Substitutions in a helical minibinder against the protease Prp

The target is the ribosomal processing cysteine protease Prp from Acholeplasmataceae, and the sequence used may represent one domain of it. The site is a largely helical surface with many nonpolar side chains, addressed here by a 76-residue minibinder. All structures and binding effects described below are computed, and none has been measured.

Target sequence: MITVKFTYENKEIKKISVSGHSLYNKEGLDIVCSSVSTAVIYSIRLLEANNEKFSYTEDKEKPEITILVKESSSHTKIVLDNLKVLLEDLSKDYPKNIKIKEALK

Starting binder sequence: MKSEEEKLAEASQEEVQKLLERIKSEDRFKAIALALEKLSQFITDFEKSGLFSKKQLAERYKELADVAKEALKALQ

In silico complex, binder last:
Amino acid sequence: MITVKFTYENKEIKKISVSGHSLYNKEGLDIVCSSVSTAVIYSIRLLEANNEKFSYTEDKEKPEITILVKESSSHTKIVLDNLKVLLEDLSKDYPKNIKIKEALK
Amino acid sequence: MKSEEEKLAEASQEEVQKLLERIKSEDRFKAIALALEKLSQFITDFEKSGLFSKKQLAERYKELADVAKEALKALQ
């Protein structure tokens, strides 16, 4: 199961945490995990391309990626709001594999 | 009249669309097709917000196509 957690500040996404594994198919054919990873990695590339003020970390001891917004901007908001919609759409199609959690900061 | 940068952006977007059509033809790839379709829409929405020049747009679509190809290889 993949768990996606959104943390909000001032009604904007402040942090996205993606953790866990999905075993949708055989090892090496996990399209749910690949889809989530692709969306997250590409969103990080978009933020980097525009020199947005954010950081991301990866926990090498457990599979977890965290995106943290350092300064809000309209471009950061657009990228992360679209990432949220994408992950929610995936969760609707794969509810046993992806769980969405939301929290206020 | 289209600039060189506009032509490159259109070609890159067309490559992404061709990859999406191939991916969408198989139900087992539905998750990655959804992700790629939304990412392609991100690029279009960012152009409207003034986020990308036409050269940057071409680069973003090319990067998306490369990511899509890598994802397909990992699934095979």

In the starting model, the binder's second helix lies across target residues including Ser35, Tyr42, Leu46, Val79 and Leu86, while its third helix meets Ile31, Thr38 and Tyr42. Each variant is compared with the template, the best design up to that point, which is initially the starting binder. All substitutions are in the binder.

Carrying L64E, the modelled complex appears less stable than the template. Leu64, in the third helix, rests against target Tyr42. The variant cannot be placed reliably on the target, but a charged carboxylate is probably a poor substitute for a nonpolar chain against an aromatic ring.

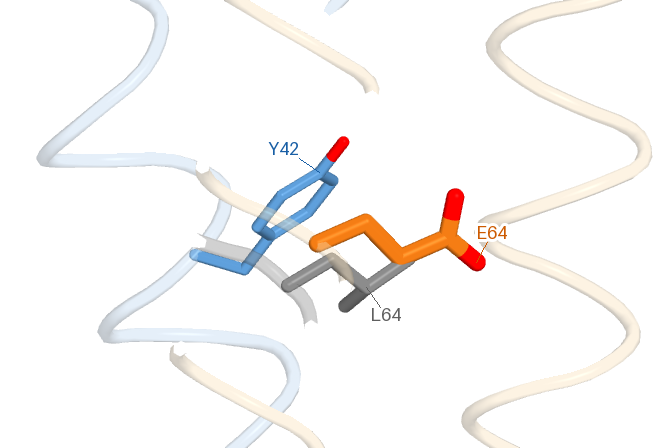
L64E beside target Tyr42, with the old side chain in gray, the new one in orange and the target in blue. Only one of the repeated predictions is pictured each time, with dashes for its possible hydrogen bonds; the discussion ignores those that don't recur across predictions.

For the K38Q variant, the predicted affinity declines. Lys38, in the second helix, lies against target Leu86 and forms a salt bridge with target Asp89. Neutral glutamine cannot form that ion pair, which may explain the loss, although its own position is uncertain.

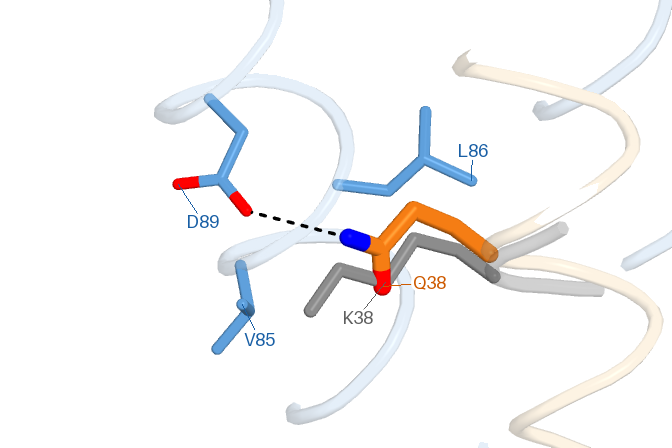
K38Q with target Val85, Leu86 and Asp89.

With K38E/F52L, the binder is predicted to hold the target more loosely. Glutamate would put a negative charge near target Asp89, and leucine replaces a loop phenylalanine that contacts target Asn50. Charge repulsion is plausible, but no dependable binding geometry emerges and the two effects cannot be separated here.

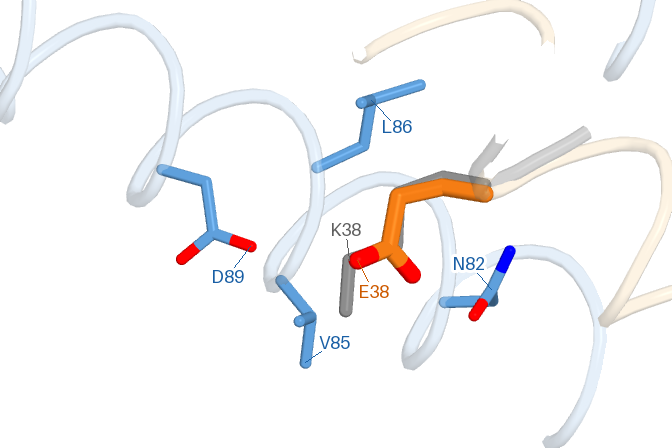
K38E with target Asn82, Val85, Leu86 and Asp89.

Introducing I32E/A35L lowers modelled binding. In the second helix, Ile32 contacts target Ser35 and makes a backbone hydrogen bond with it, while Ala35 only grazes target Ser35 and Leu86. The new charge or the added bulk could be responsible, and the model is too uncertain to show which.

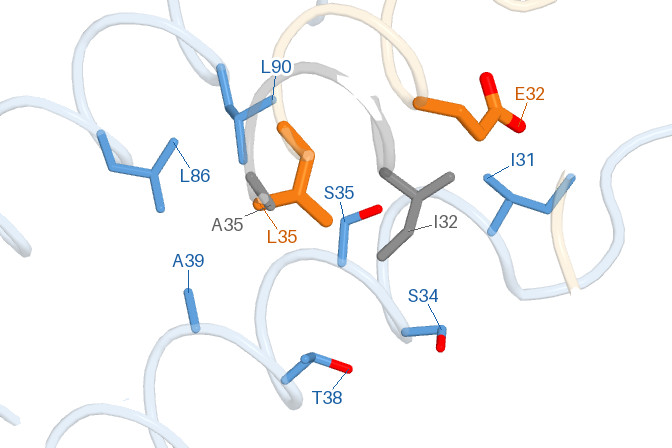
I32E and A35L with target Ile31, Ser34, Ser35, Thr38, Ala39, Leu86 and Leu90.

The complex carrying F29M/L39V is computed to be less stable. Phe29, in a loop, merely brushes target Ile31, whereas Leu39, in the second helix, sits among target Ala39, Tyr42 and Leu86. A shorter valine might leave that space underfilled, though the variant's placement is unresolved and neither substitution is tested alone.

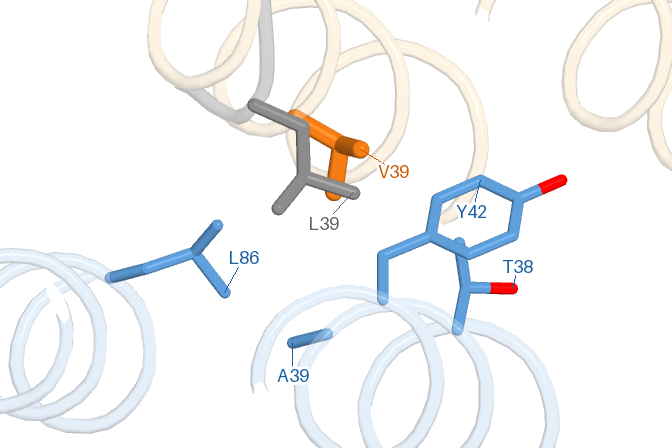
L39V with target Thr38, Ala39, Tyr42 and Leu86.

For K38R, the predicted affinity holds about steady. Arginine reproduces both the packing against target Leu86 and the salt bridge with target Asp89. Together with the glutamine result, this suggests that a long, positively charged side chain suits the position. The template retains lysine.

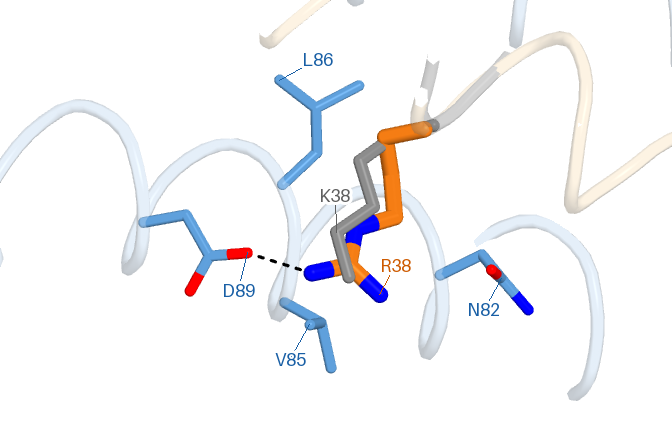
K38R with target Asn82, Val85, Leu86 and Asp89.

With E63D, the binder is expected to bind more tightly, and this variant becomes the template. Glu63, in the third helix, only skims target Tyr42, and the shorter aspartate lightly touches both Tyr42 and Arg45 of the target. A carboxylate near that arginine may be favorable, but such faint contacts do not establish the cause.

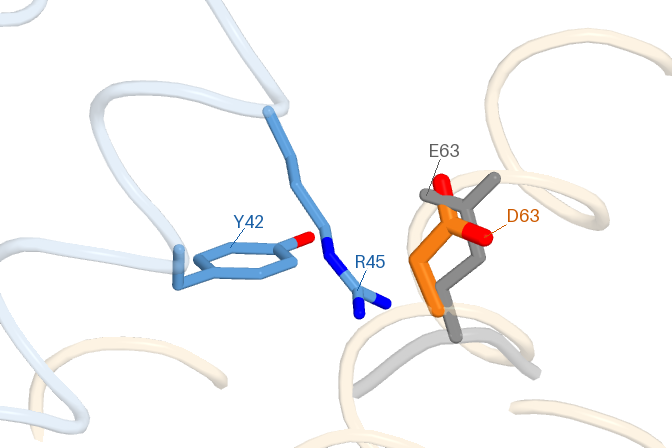
E63D with target Tyr42 and Arg45.

Introducing Q76H leaves modelled binding about the same. The binder's C-terminal glutamine has no persistent contact with the target, and histidine only brushes the target loop at Gly28 and Leu29. The position appears peripheral, and the substitution is not kept.

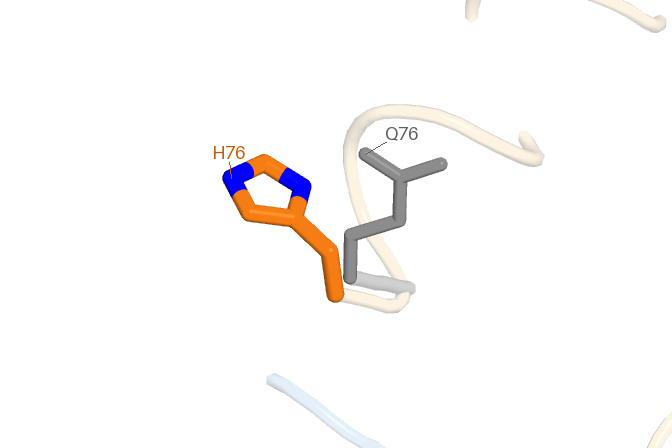
Q76H, with no target residue near enough to be drawn.

Carrying F52L alone, the modelled complex appears more stable, and the substitution is carried forward. In the current template, loop residue Phe52 only grazes target His75, and leucine makes no lasting target contact, so the contacts do not explain the gain. The result does suggest that K38E caused the earlier decline of K38E/F52L, although the templates differ.

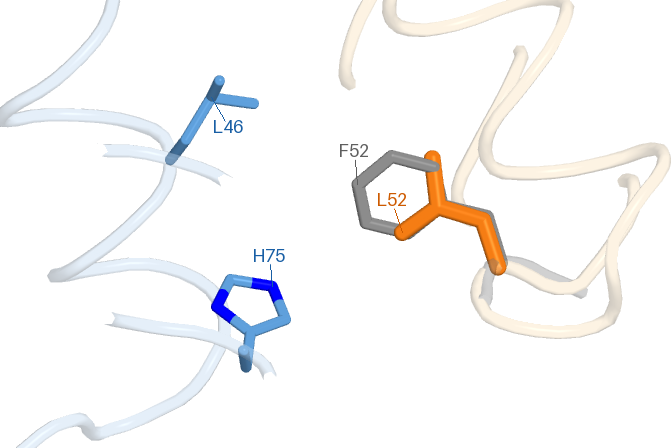
F52L with target Leu46 and His75.

For the F42L/F46K variant, the predicted affinity falls sharply. Both phenylalanines belong to the second helix, where Phe42 covers target Leu46, Ile78, Val79 and Asn82, and Phe46 meets target His75 and Ile78. The variant has no trustworthy docked arrangement. Removing both rings while bringing a charge to this mostly nonpolar patch is plausibly costly, but the share of each substitution is unknown.

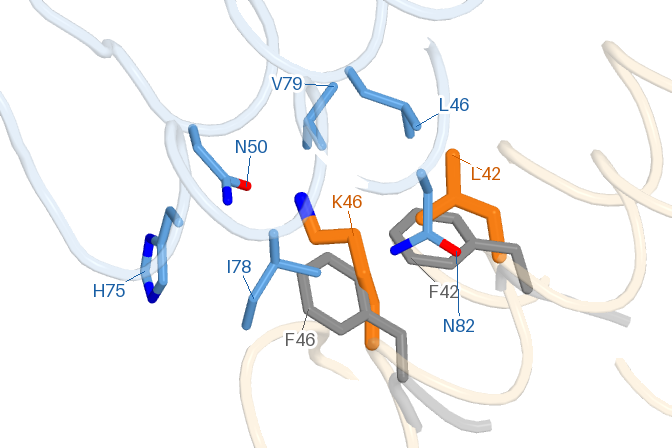
F42L and F46K with target Leu46, Asn50, His75, Ile78, Val79 and Asn82.

With L64N, the binder is predicted to hold the target far more loosely, and its position again becomes uncertain. Asparagine is close to leucine in size, but polar and uncharged. Since glutamate is also unfavorable here, the likely common cause is loss of nonpolar packing against target Tyr42 rather than charge alone.

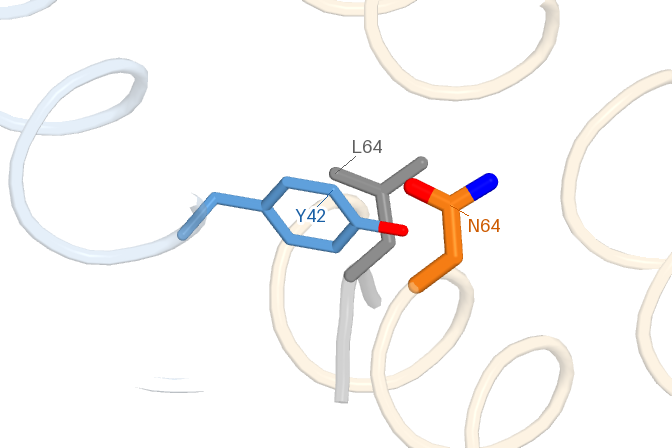
L64N with target Tyr42.

Introducing L34N/E70A lowers computed binding. In the second helix, leucine and asparagine at position 34 both make only marginal contact with target Asp93, and in the third helix neither residue at position 70 engages the target steadily. Elsewhere, binder Lys38, Phe46 and Leu75 lose packing against target Asp89, His75 and Ser34, respectively, while binder Ile43 and Leu51 gain it against target Leu46 and His75. The decline may reflect this rearrangement and cannot be assigned to either substitution.

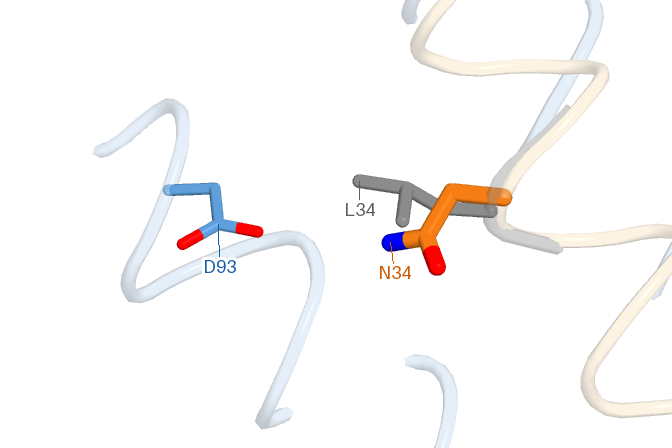
L34N with target Asp93.

The complex carrying R28I is computed to be much less stable. Arg28, in a loop, has only a glancing contact with target Ile31, and the variant yields no reliable arrangement to inspect. That contact does not account for so large an effect. A β-branched, nonpolar residue might disturb the binder's own loop, but this is conjecture.

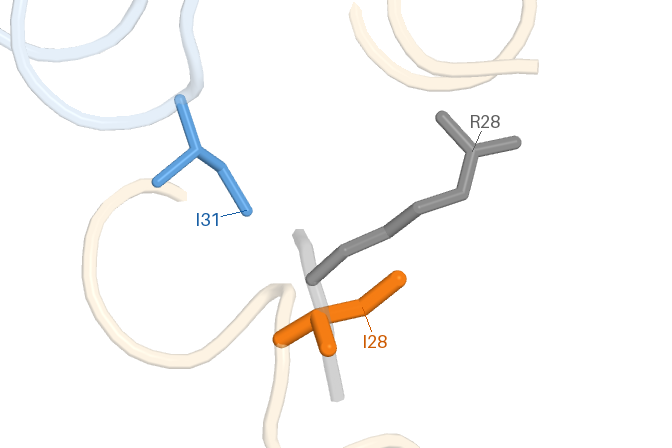
R28I with target Ile31.

For I32L, the predicted affinity improves greatly, and the variant becomes the template. Leucine keeps the packing against target Ile31 and the backbone hydrogen bond with target Ser35, and also reaches target Thr38. Further along the helix, binder Ile43 gains contact with target Leu46. Moving the branch point away from the backbone probably fits this surface better, and leucine is also generally more favorable in a helix.

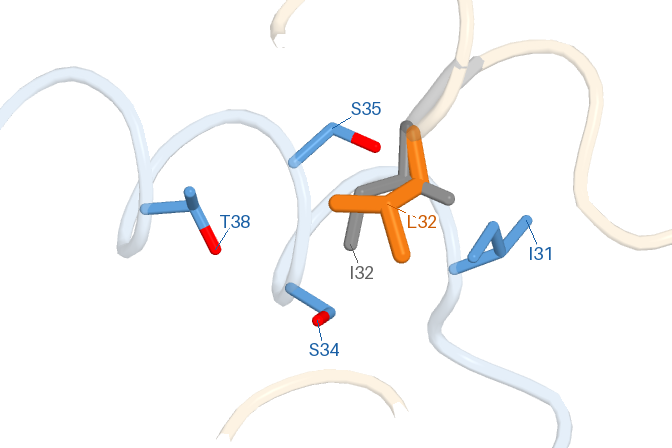
I32L with target Ile31, Ser34, Ser35 and Thr38.

With F42S/L64N, the binder is expected to bind far more loosely, and no convincing complex is obtained. Small, polar serine replaces the ring that covers target Leu46, Ile78, Val79 and Asn82, while asparagine replaces the leucine against target Tyr42. Because L64N alone causes a large decline on an earlier template, the separate cost of serine cannot be judged.

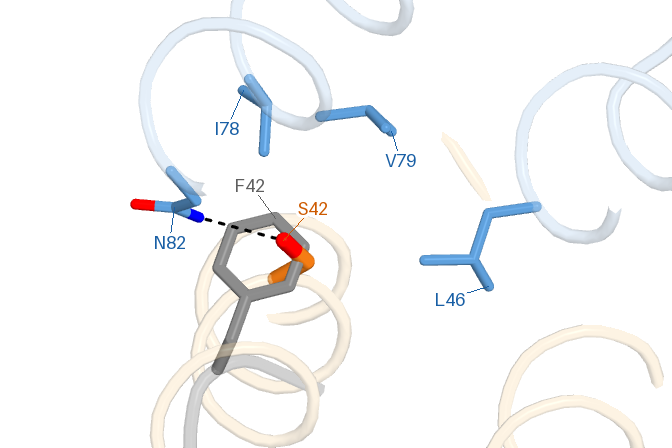
F42S with target Leu46, Ile78, Val79 and Asn82.

Introducing F42L/D66E raises modelled binding, and both substitutions are carried forward. Leu42 keeps contact with target Val79 and Asn82 but gives up Leu46 and Ile78, while Glu66 in the third helix, like the aspartate before it, only skims target Arg45. Binder Lys30 gains a salt bridge with target Asp93, and binder Leu34 and Ala35 settle against target Leu90 and Leu86, respectively. Meanwhile, binder Phe29 and Leu32 lose packing against target Ile31, and binder Ala31 loses its backbone hydrogen bond with target Ser35. The second helix seems to reseat, although neither substitution can be credited alone. The tolerance of Leu42 points to F46K as the likelier liability in F42L/F46K.

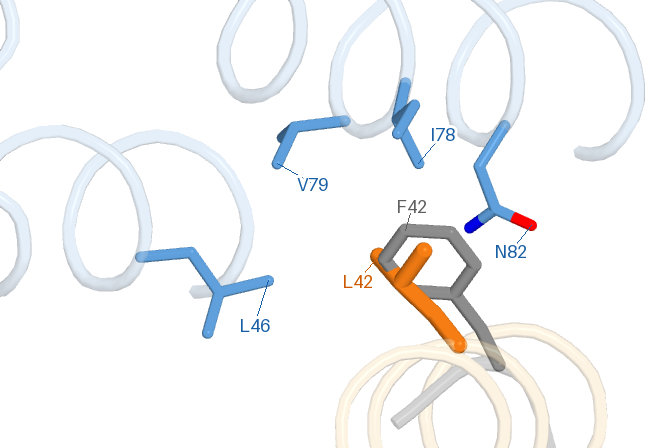
F42L with target Leu46, Ile78, Val79 and Asn82.

Carrying V67L, the modelled complex appears about as stable as the template. Val67, in the third helix, contacts target Thr38 and Arg45, whereas leucine keeps Thr38 and exchanges Arg45 for Ile41 and Tyr42. The trade seems roughly even, and valine is retained.

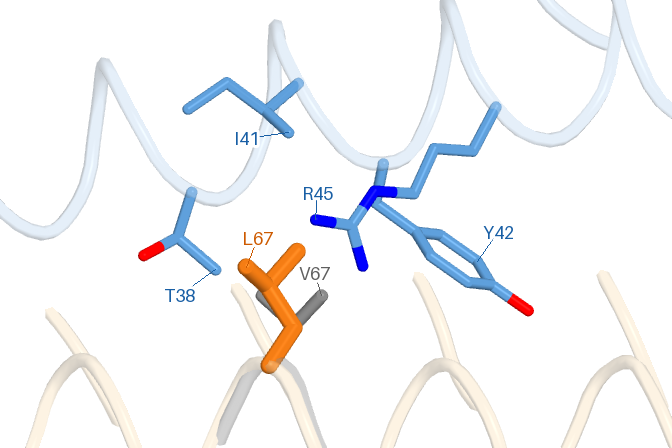
V67L with target Thr38, Ile41, Tyr42 and Arg45.

For K38T, the predicted affinity declines, and lysine stays. In this template, Lys38 stretches along target Asn82, Val85 and Leu86, without the earlier salt bridge to Asp89. The short threonine reaches only Leu86, and a renewed contact between binder Ile43 and target Leu46 does not appear to compensate. Side-chain length therefore probably matters here as well as charge.

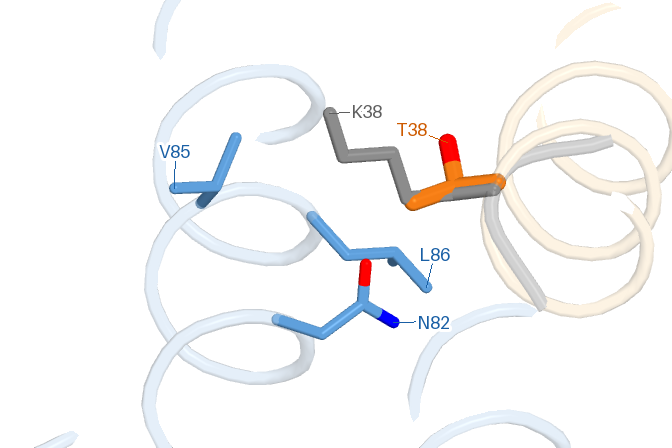
K38T with target Asn82, Val85 and Leu86.

The best design overall carries I32L/F42L/F52L/E63D/D66E. It is predicted to bind far better than the starting binder, and its interface is modelled with confidence.

Final binder sequence: MKSEEEKLAEASQEEVQKLLERIKSEDRFKALALALEKLSQLITDFEKSGLLSKKQLAERYKDLAEVAKEALKALQ

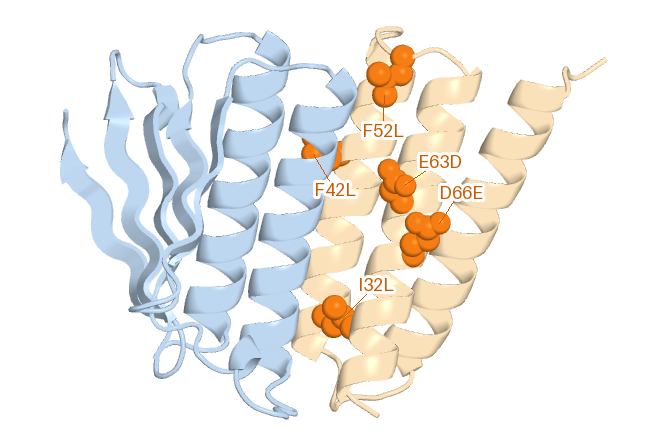
The whole final complex, with the target in pale blue, the binder in pale orange and the side chains that differ from the start as orange spheres.

For this target, the predictions favor a mostly nonpolar face on the binder's second helix, supported by its third. The clearest single-position evidence is for leucine at binder position 32, against target Thr38, and leucine at position 64, against target Tyr42. In the final model, binder Leu39, Ile43 and Arg60 also surround Tyr42, the last through a backbone hydrogen bond. Binder Leu42 and Phe46 cover the target patch formed by His75, Ile78, Val79 and Asn82, while binder Leu34 and Ala35 meet target Leu90 and Leu86. Binder Ala31 and Leu75 contact the end of the site around target Tyr94 and Ile31. Position 67 accepts valine or leucine.

Among charged residues, the predictions favor a long, basic side chain at binder position 38, and the final model pairs binder Lys30 with target Asp93. Asp63 and Leu52 are also preferred, for reasons the contacts leave unclear. The predictions argue against polar residues at position 64, glutamine or threonine at 38, and isoleucine in place of Arg28. On weaker evidence from paired substitutions, they also discourage charge at 32 or 46, an acidic residue at 38, added bulk at 35 and a shorter side chain at 39.